# Nanobody design against glutathione peroxidase

Target, glutathione peroxidase: MSENETNDAAAAADTPPDHLSVNPRSPAFNAEALQRGVGIRFKGRQRTDIEEYSVSEGWVRVQAGKTVDRKGQPLTLKLKGKVEAWYEDLGDNPPVAKKG

Starting nanobody: EVQLVESGGGLVQPGGSLRLSCAASGFAFSWYYMSWVRQAPGKGLEWVATIKTPDSDTDYVDSVKGRFTISRDNAKKSLYLQMNSLRAEDTAVYYCAKPRSLRRGLDSRGQGTLVTVSS

Predicted complex (target, then binder):
Amino acid sequence: MSENETNDAAAAADTPPDHLSVNPRSPAFNAEALQRGVGIRFKGRQRTDIEEYSVSEGWVRVQAGKTVDRKGQPLTLKLKGKVEAWYEDLGDNPPVAKKG
Amino acid sequence: EVQLVESGGGLVQPGGSLRLSCAASGFAFSWYYMSWVRQAPGKGLEWVATIKTPDSDTDYVDSVKGRFTISRDNAKKSLYLQMNSLRAEDTAVYYCAKPRSLRRGLDSRGQGTLVTVSS
């Protein structure tokens, strides 16, 4: 009970999970978060091709174009950089999950 | 809830002009690239134009370059498409589109506004 209110307020903000994946087999899958819609900025620019992200670790996962692996599944790339995420159902000024 | 409402369509002769509007609500409009897409009768969706944020950079499909101008007013949460020198092949239902989120397989768009270019 000794944490300052700034840290508690930031933890209580209605923001997406730190780690989130669209893949139902991923441990980061979260259907409720995905149904709300999650907006992403990566390195200061909006992205629409993100399949997975971590805000704290600073990466996103995207499909590598039309490339597939040996099993015919799309290959993906992990790109490092600053990630910002927010829920899209909160109107004009949603809280933003970001590092720092 | 995300809402997009297109308006301004109608019947116009070739060479004419129309200005489409899109009223947006329920999301942080100024944070999103916004696009116009269209669907001609019996065809799939075609991307027409995008306006980015914050730089307001624009991009257009080649067939409309020099004739169409996309713009936005973030204070009014509105997106516009000025269409000049209209041609029969521009006949379509036009949609204002908010880009995909991490909501699999979903783009948000309105109900559309019909543009018919015919003599």

All structures and binding outcomes here are computed predictions, not measurements.

## Round 1: D55G/P99V/L102T

In the starting binder, Asp55 forms a salt bridge with target Arg45, Pro99 rests on target Thr48, and Leu102 sits among target Val22, Val38, Ile40 and Ile50.

The predicted outcome is a loss of affinity. No reliable complex emerges, perhaps because the salt bridge is gone and small, polar threonine suits the hydrophobic patch poorly.

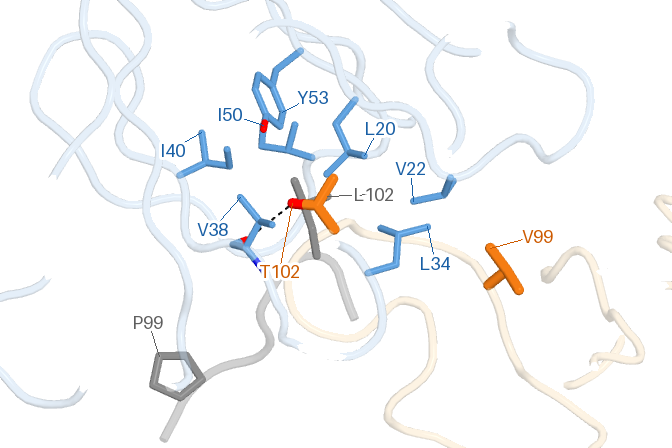
L102T and P99V near target Val22, Val38, Ile40 and Ile50, with old side chains gray, new ones orange and target residues blue. Each close-up shows one of several predicted models, with close polar atoms joined by dashes; some don't hold up in repeat predictions, and the text doesn't count them.

## Round 2: Y32Q/K98R

Binder Tyr32 packs against and hydrogen-bonds to target Trp86 and Glu88, while binder Lys98 pairs with the same glutamate.

The predicted affinity trails that of the starting design, and the binding mode is uncertain. Glutamine may miss the ring's packing, or arginine may fit less neatly.

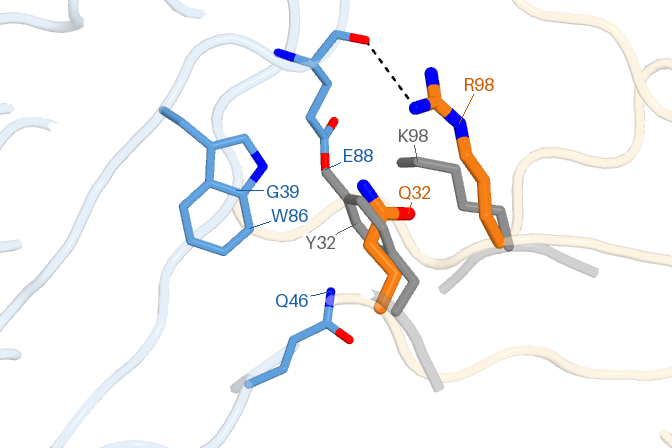
Y32Q and K98R beside target Trp86 and Glu88.

## Round 3: F27S/W31F/R104F

Binder Phe27 grazes target Glu88, Gly91 and Asp92. Binder Trp31 lies against target Trp86, Pro94 and Val96, and binder Arg104 against target Val22.

Computed affinity decreases relative to the starting design. The new contacts are unresolved, though a smaller ring at position 31 plausibly covers less surface.

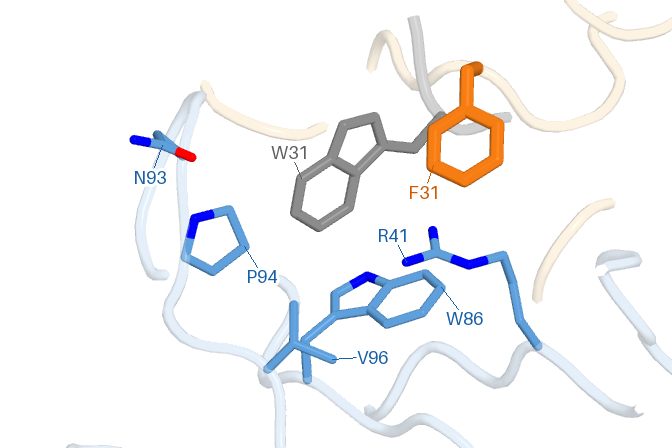
W31F, overlaid on the earlier pose, near target Trp86, Pro94 and Val96.

## Round 4: T53D/L102F

Binder Thr53, in CDR2, has no lasting target contact. Binder Leu102, in CDR3, occupies the hydrophobic patch around target Ile40.

Modeling suggests that the binder gains affinity, and both changes are carried forward. Phe102 keeps leucine's partners and adds target Leu20, Leu34, Glu51 and Tyr53, while Asp53 finds no steady partner. Binder Ser101 gains backbone hydrogen bonds with target Asp49 and Ile50, and binder Arg103 meets that aspartate, although binder Asp55 loses its salt bridge. Fuller packing by the ring is the likely reason, but neither change is tested alone.

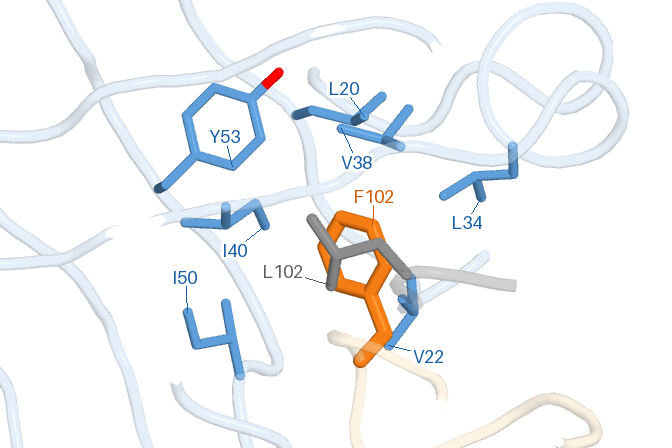
L102F among target Leu20, Val22, Leu34, Val38, Ile40, Ile50 and Tyr53.

## Round 5: G26Q/F102K

Binder Gly26 skims target Glu88, Gly91 and Asp92, and binder Phe102 fills the hydrophobic patch.

The prediction is a large loss of affinity, with no dependable pose. Burying lysine's charge among nonpolar side chains is probably costly, and losing glycine's flexibility may contribute.

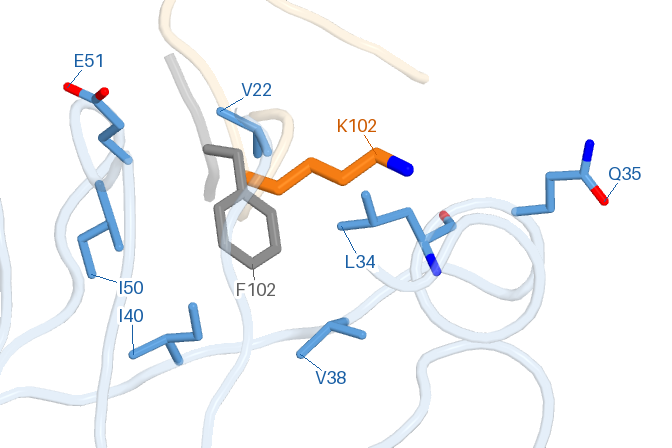
F102K, overlaid on the earlier pose, near target Val22, Leu34, Val38 and Ile40.

## Round 6: Y33N/P54D/R100S

Binder Tyr33 contacts target Gln46 and Thr48, its backbone hydrogen-bonding to the glutamine. Binder Pro54 has no steady partner, and binder Arg100 only brushes target Arg47 and Thr48.

The predicted affinity exceeds that of the best design so far, so all three changes stay. Asn33 keeps the backbone bond and adds a side-chain hydrogen bond to target Gln46. Asp54 and Ser100 gain no contacts, and binder Phe102 loses target Leu20, Glu51 and Tyr53. The new bond may help, as may a more negative surface near target Arg45 and Arg47.

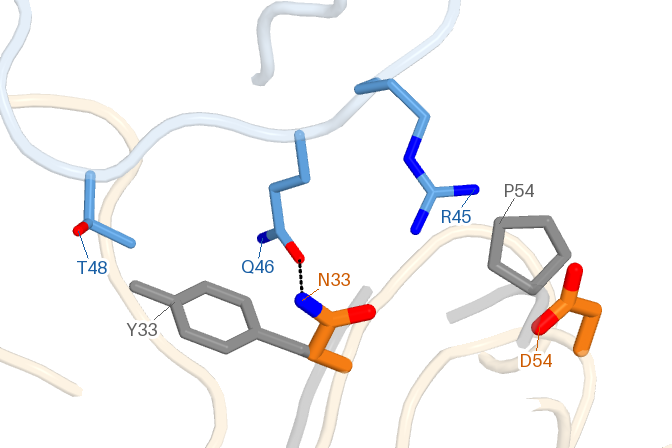
Y33N and P54D with target Arg45, Gln46 and Thr48.

## Round 7: A28P/K52N/R103F

Binder Ala28 touches target Asp92, while binder Lys52 has no stable contact. Binder Arg103 lies against target Asp49 and Gln63, hydrogen-bonds to the latter, and pairs backbones with target Ile50.

Computed affinity roughly matches the best design so far, and the changes are not kept. Pro28 adds target Pro94, Asn52 grazes target Arg45, and the backbone of binder Gly26 bonds to target Asp92. Phe103 preserves the packing and backbone pairing, but side-chain hydrogen bonds vanish there and at binder Asn33, possibly cancelling the gains.

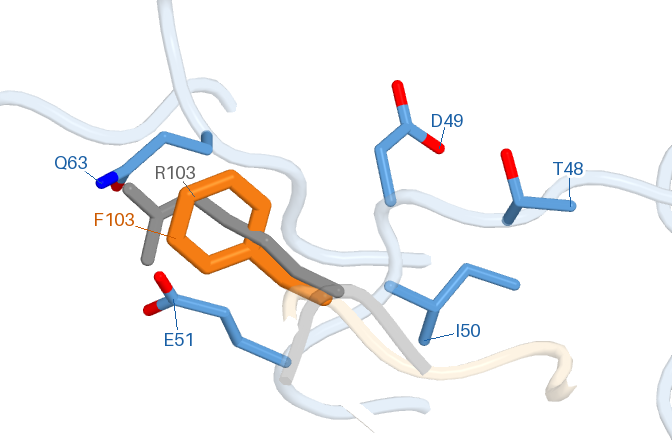
R103F beside target Asp49, Ile50 and Gln63.

## Round 8: W31L/K98N/R103N

Binder Trp31 covers target Trp86, Pro94 and Val96, binder Lys98 pairs with target Glu88, and binder Arg103 engages target Asp49, Ile50 and Gln63.

Modeling suggests that the binder loses much of its affinity, and it cannot be placed reliably. Removing an aromatic surface and a salt bridge together may be too disruptive.

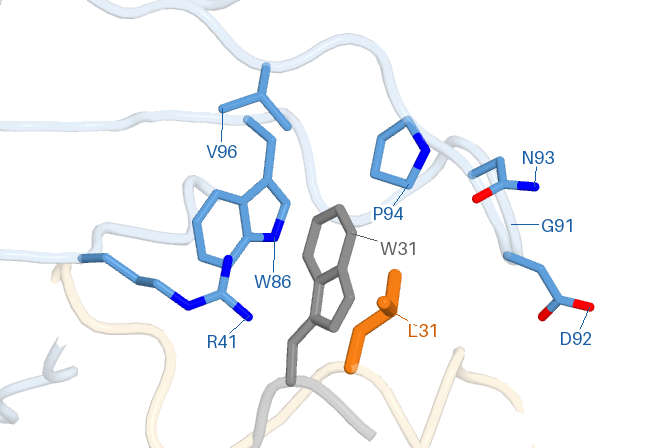
W31L near target Trp86, Pro94 and Val96.

## Round 9: A28P/R103F

Binder Ala28, against target Asp92, and binder Arg103, against target Asp49 and Gln63, now change without K52N.

The predicted outcome is essentially unchanged affinity, and neither change is adopted. Pro28 and Phe103 behave as in round 7, so K52N appears to matter little in this setting. A new salt bridge between binder Asp53 and target Arg45 brings no evident net benefit.

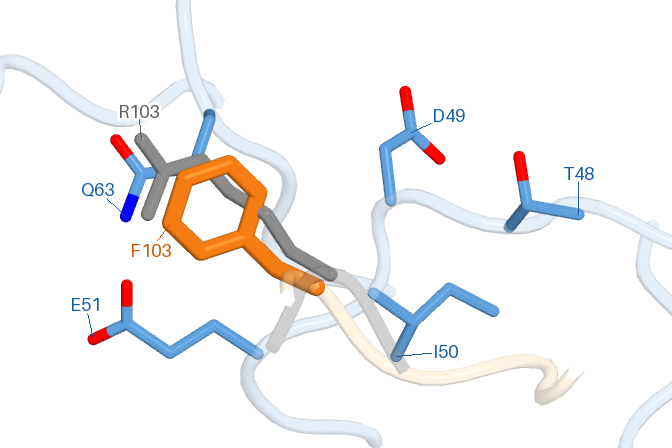
R103F with target Thr48, Asp49, Ile50 and Gln63.

## Round 10: G26N/F102Y/R103L

Binder Gly26 borders target Asp92, binder Phe102 sits in the hydrophobic patch, and binder Arg103 hydrogen-bonds to target Gln63.

The predicted affinity falls far below that of the best design so far, without a trustworthy pose. Tyrosine's hydroxyl may be hard to bury in the patch, although the other changes could share the blame.

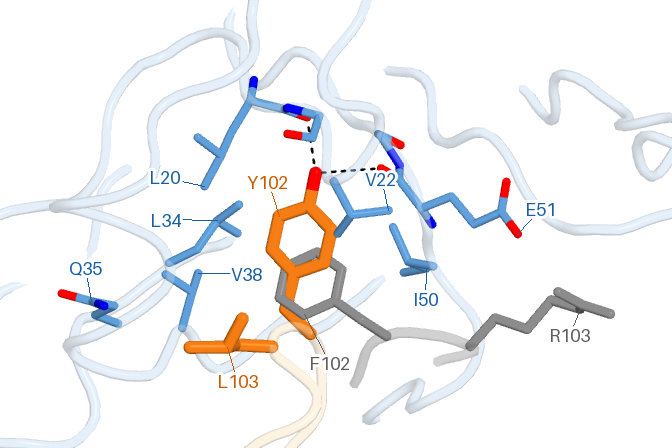
F102Y and R103L near target Val22, Leu34, Val38 and Ile50.

## Round 11: F27N/W31E/S100Q

Binder Phe27 and Ser100 make only glancing contacts, whereas binder Trp31 rests on target Trp86, Pro94 and Val96.

Computed affinity drops sharply relative to the best design so far. No clear arrangement emerges, but charged glutamate seems a poor substitute for a broad ring on this nonpolar surface.

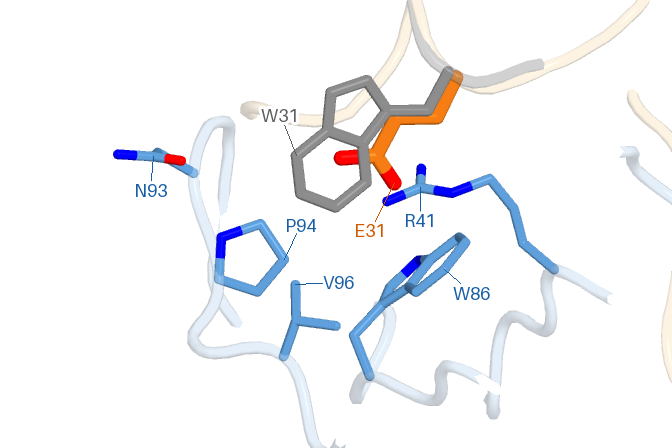
W31E, overlaid on the earlier pose, beside target Arg41, Trp86 and Pro94.

## Round 12: W31R/P99V/R103F

Binder Trp31 covers the surface around target Trp86, binder Pro99 now only skims target Gln46 and Thr48, and binder Arg103 bonds to target Gln63.

Modeling suggests that the binder loses affinity. Arg31 contacts target Arg41 and Trp86 but gives up target Pro94 and Val96. Val99 gains a backbone bond to target Gln46 and packing against target Thr48, while Phe103 behaves as before. The losses at position 31 probably outweigh the gains at 99.

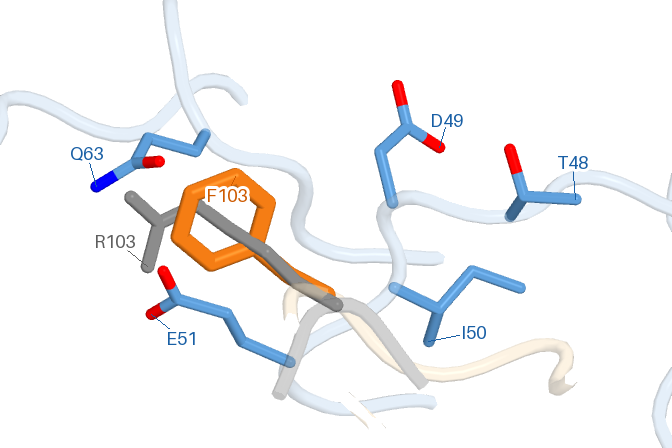
R103F near target Asp49, Glu51 and Gln63.

## Round 13: F27R/A28E/W31V

In the binder's CDR1, Phe27 grazes target Asp92, Ala28 rests on it, and Trp31 meets target Trp86, Pro94 and Val96.

The prediction is a steep loss of affinity, with the binding mode unresolved. Valine is probably too small to replace tryptophan, and Glu28 may repel the target aspartate.

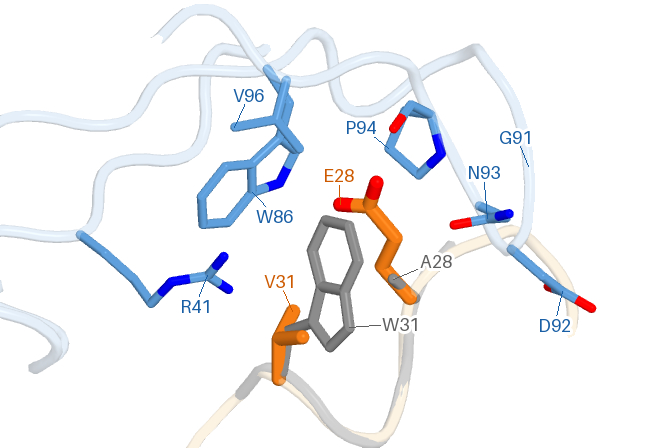
W31V and A28E, overlaid on the earlier pose, near target Trp86, Asp92 and Pro94.

## Round 14: F27E/W31M/Y32W

Binder Phe27 lies at the edge of target Glu88 and Asp92. Binder Trp31 and Tyr32 both contact target Trp86, and the tyrosine hydrogen-bonds to it and to target Glu88.

The expected affinity trails the best design so far by a wide margin. With no reliable pose, the cause is uncertain, but the changes disturb both aromatic contacts and put an acid near acidic target residues.

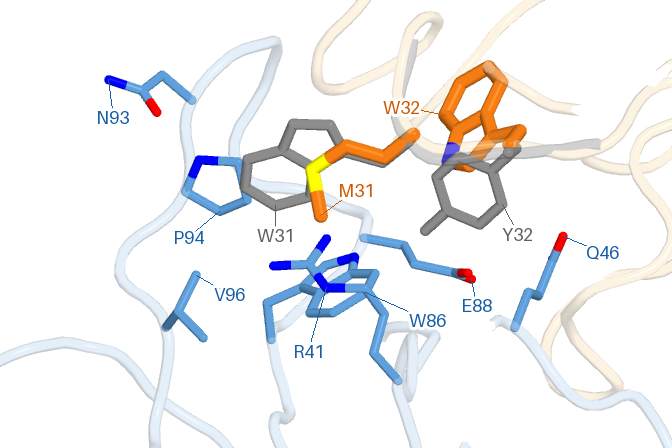
W31M and Y32W, overlaid on the earlier pose, with target Trp86, Glu88 and Pro94.

## Round 15: N33L/F102M/R103F

Binder Asn33 hydrogen-bonds to target Gln46, binder Phe102 fills the hydrophobic patch, and binder Arg103 bonds to target Gln63.

Computed affinity decreases relative to the best design so far. Leu33 picks up target Thr48 and Phe103 adds target Glu51, but both positions lose their side-chain hydrogen bonds. Met102 trades target Val38 for target Tyr53. The missing bonds and methionine's flexibility may outweigh extra contacts made by binder Ser101.

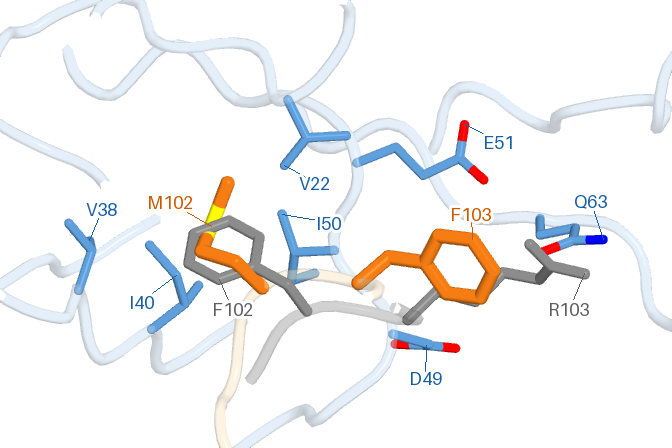
F102M and R103F among target Val22, Val38, Ile40, Asp49 and Gln63.

## Round 16: A28P/K52N/P99L

Binder Ala28 touches target Asp92, binder Lys52 lacks a steady partner, and binder Pro99 brushes target Gln46 and Thr48.

Modeling suggests that the binder gains affinity, and all three changes are kept. Leu99 packs against target Thr48 and bonds through its backbone to target Gln46. Pro28 adds target Pro94, and Asn52 grazes target Arg45. Binder Gly26 bonds to target Asp92 and binder Trp31 reaches target Arg41, while binder Asn33 swaps its side-chain bond for packing. Since A28P/K52N gives no gain alongside R103F, leucine's packing is a plausible cause, though it is not isolated.

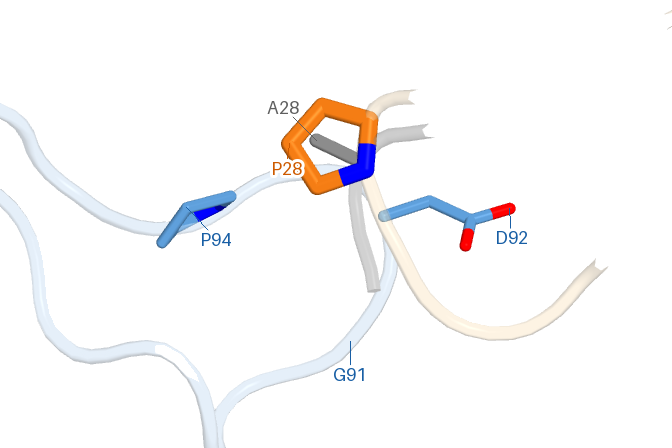
A28P beside target Gly91, Asp92 and Pro94.

## Round 17: K98R/S100N/S101W

Binder Lys98 pairs with target Glu88, and binder Ser100 skims target Gln46, Arg47 and Thr48. Binder Ser101 hydrogen-bonds to target Gln46 and the backbones of target Ile40, Asp49 and Ile50.

The predicted outcome is a large loss of affinity. Arg98 keeps the salt bridge and Asn100 bonds to the same glutamate, but Trp101 abandons serine's hydrogen bonds and enters the hydrophobic patch. Binder Phe102 loses target Val38 and Ile40, and binder Arg103 loses its backbone pairing. The bulky ring probably pushes CDR3 out of register.

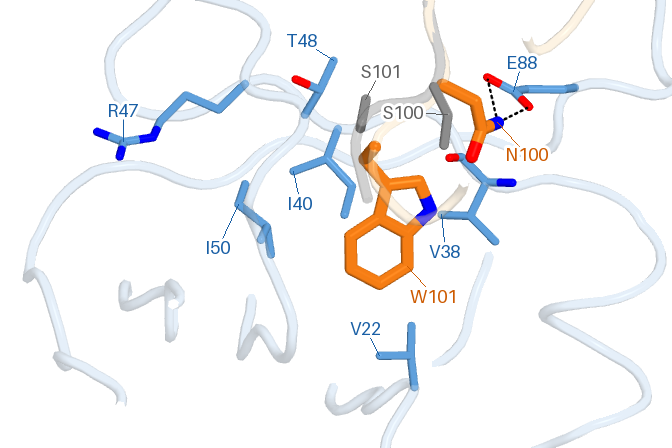
S101W and S100N near target Val38, Ile40, Ile50 and Glu88.

## Final design: A28P/Y33N/K52N/T53D/P54D/P99L/R100S/L102F

The best design overall combines rounds 4, 6 and 16. It has a confidently modeled interface and is predicted to bind far better than the starting nanobody.

Final sequence: EVQLVESGGGLVQPGGSLRLSCAASGFPFSWYNMSWVRQAPGKGLEWVATINDDDSDTDYVDSVKGRFTISRDNAKKSLYLQMNSLRAEDTAVYYCAKLSSFRRGLDSRGQGTLVTVSS

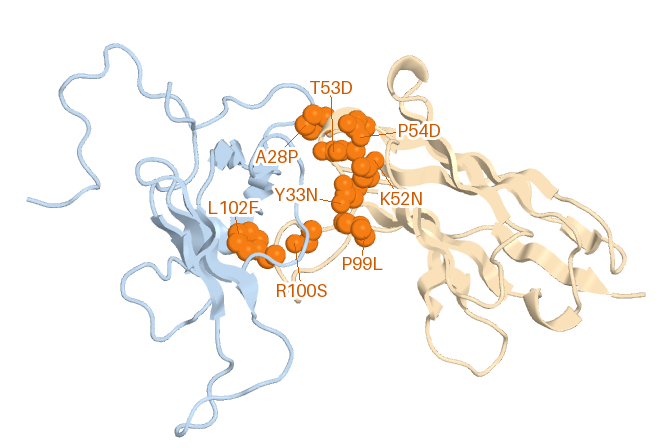
The final complex, with the target pale blue, the binder pale orange and side chains that differ from the start as orange spheres.

## What the predictions favor

The predictions favor two aromatic anchors on the binder. Phe102 fills the patch formed by target Val22, Leu34, Val38, Ile40 and Ile50, while the Trp31 and Tyr32 pair engages target Trp86 and its surroundings. Small binder Ser101 and neighboring Arg103 pair backbones with the target around Ile50, and binder Leu99 and Pro28 add nonpolar packing.

Polar contacts complete the modeled interface. Binder Lys98 and Lys77 pair with target Glu88 and Asp92 respectively, binder Asp54 ends up paired with target Arg45, and binder Asn33 and Asp53 hydrogen-bond to target Gln46.

Because changes always come in combination, individual effects are inferred. On the binder, the predictions argue against replacing Trp31 or Tyr32, putting a polar or charged side chain at 102, removing the positive charge at 98, or adding bulk at 101.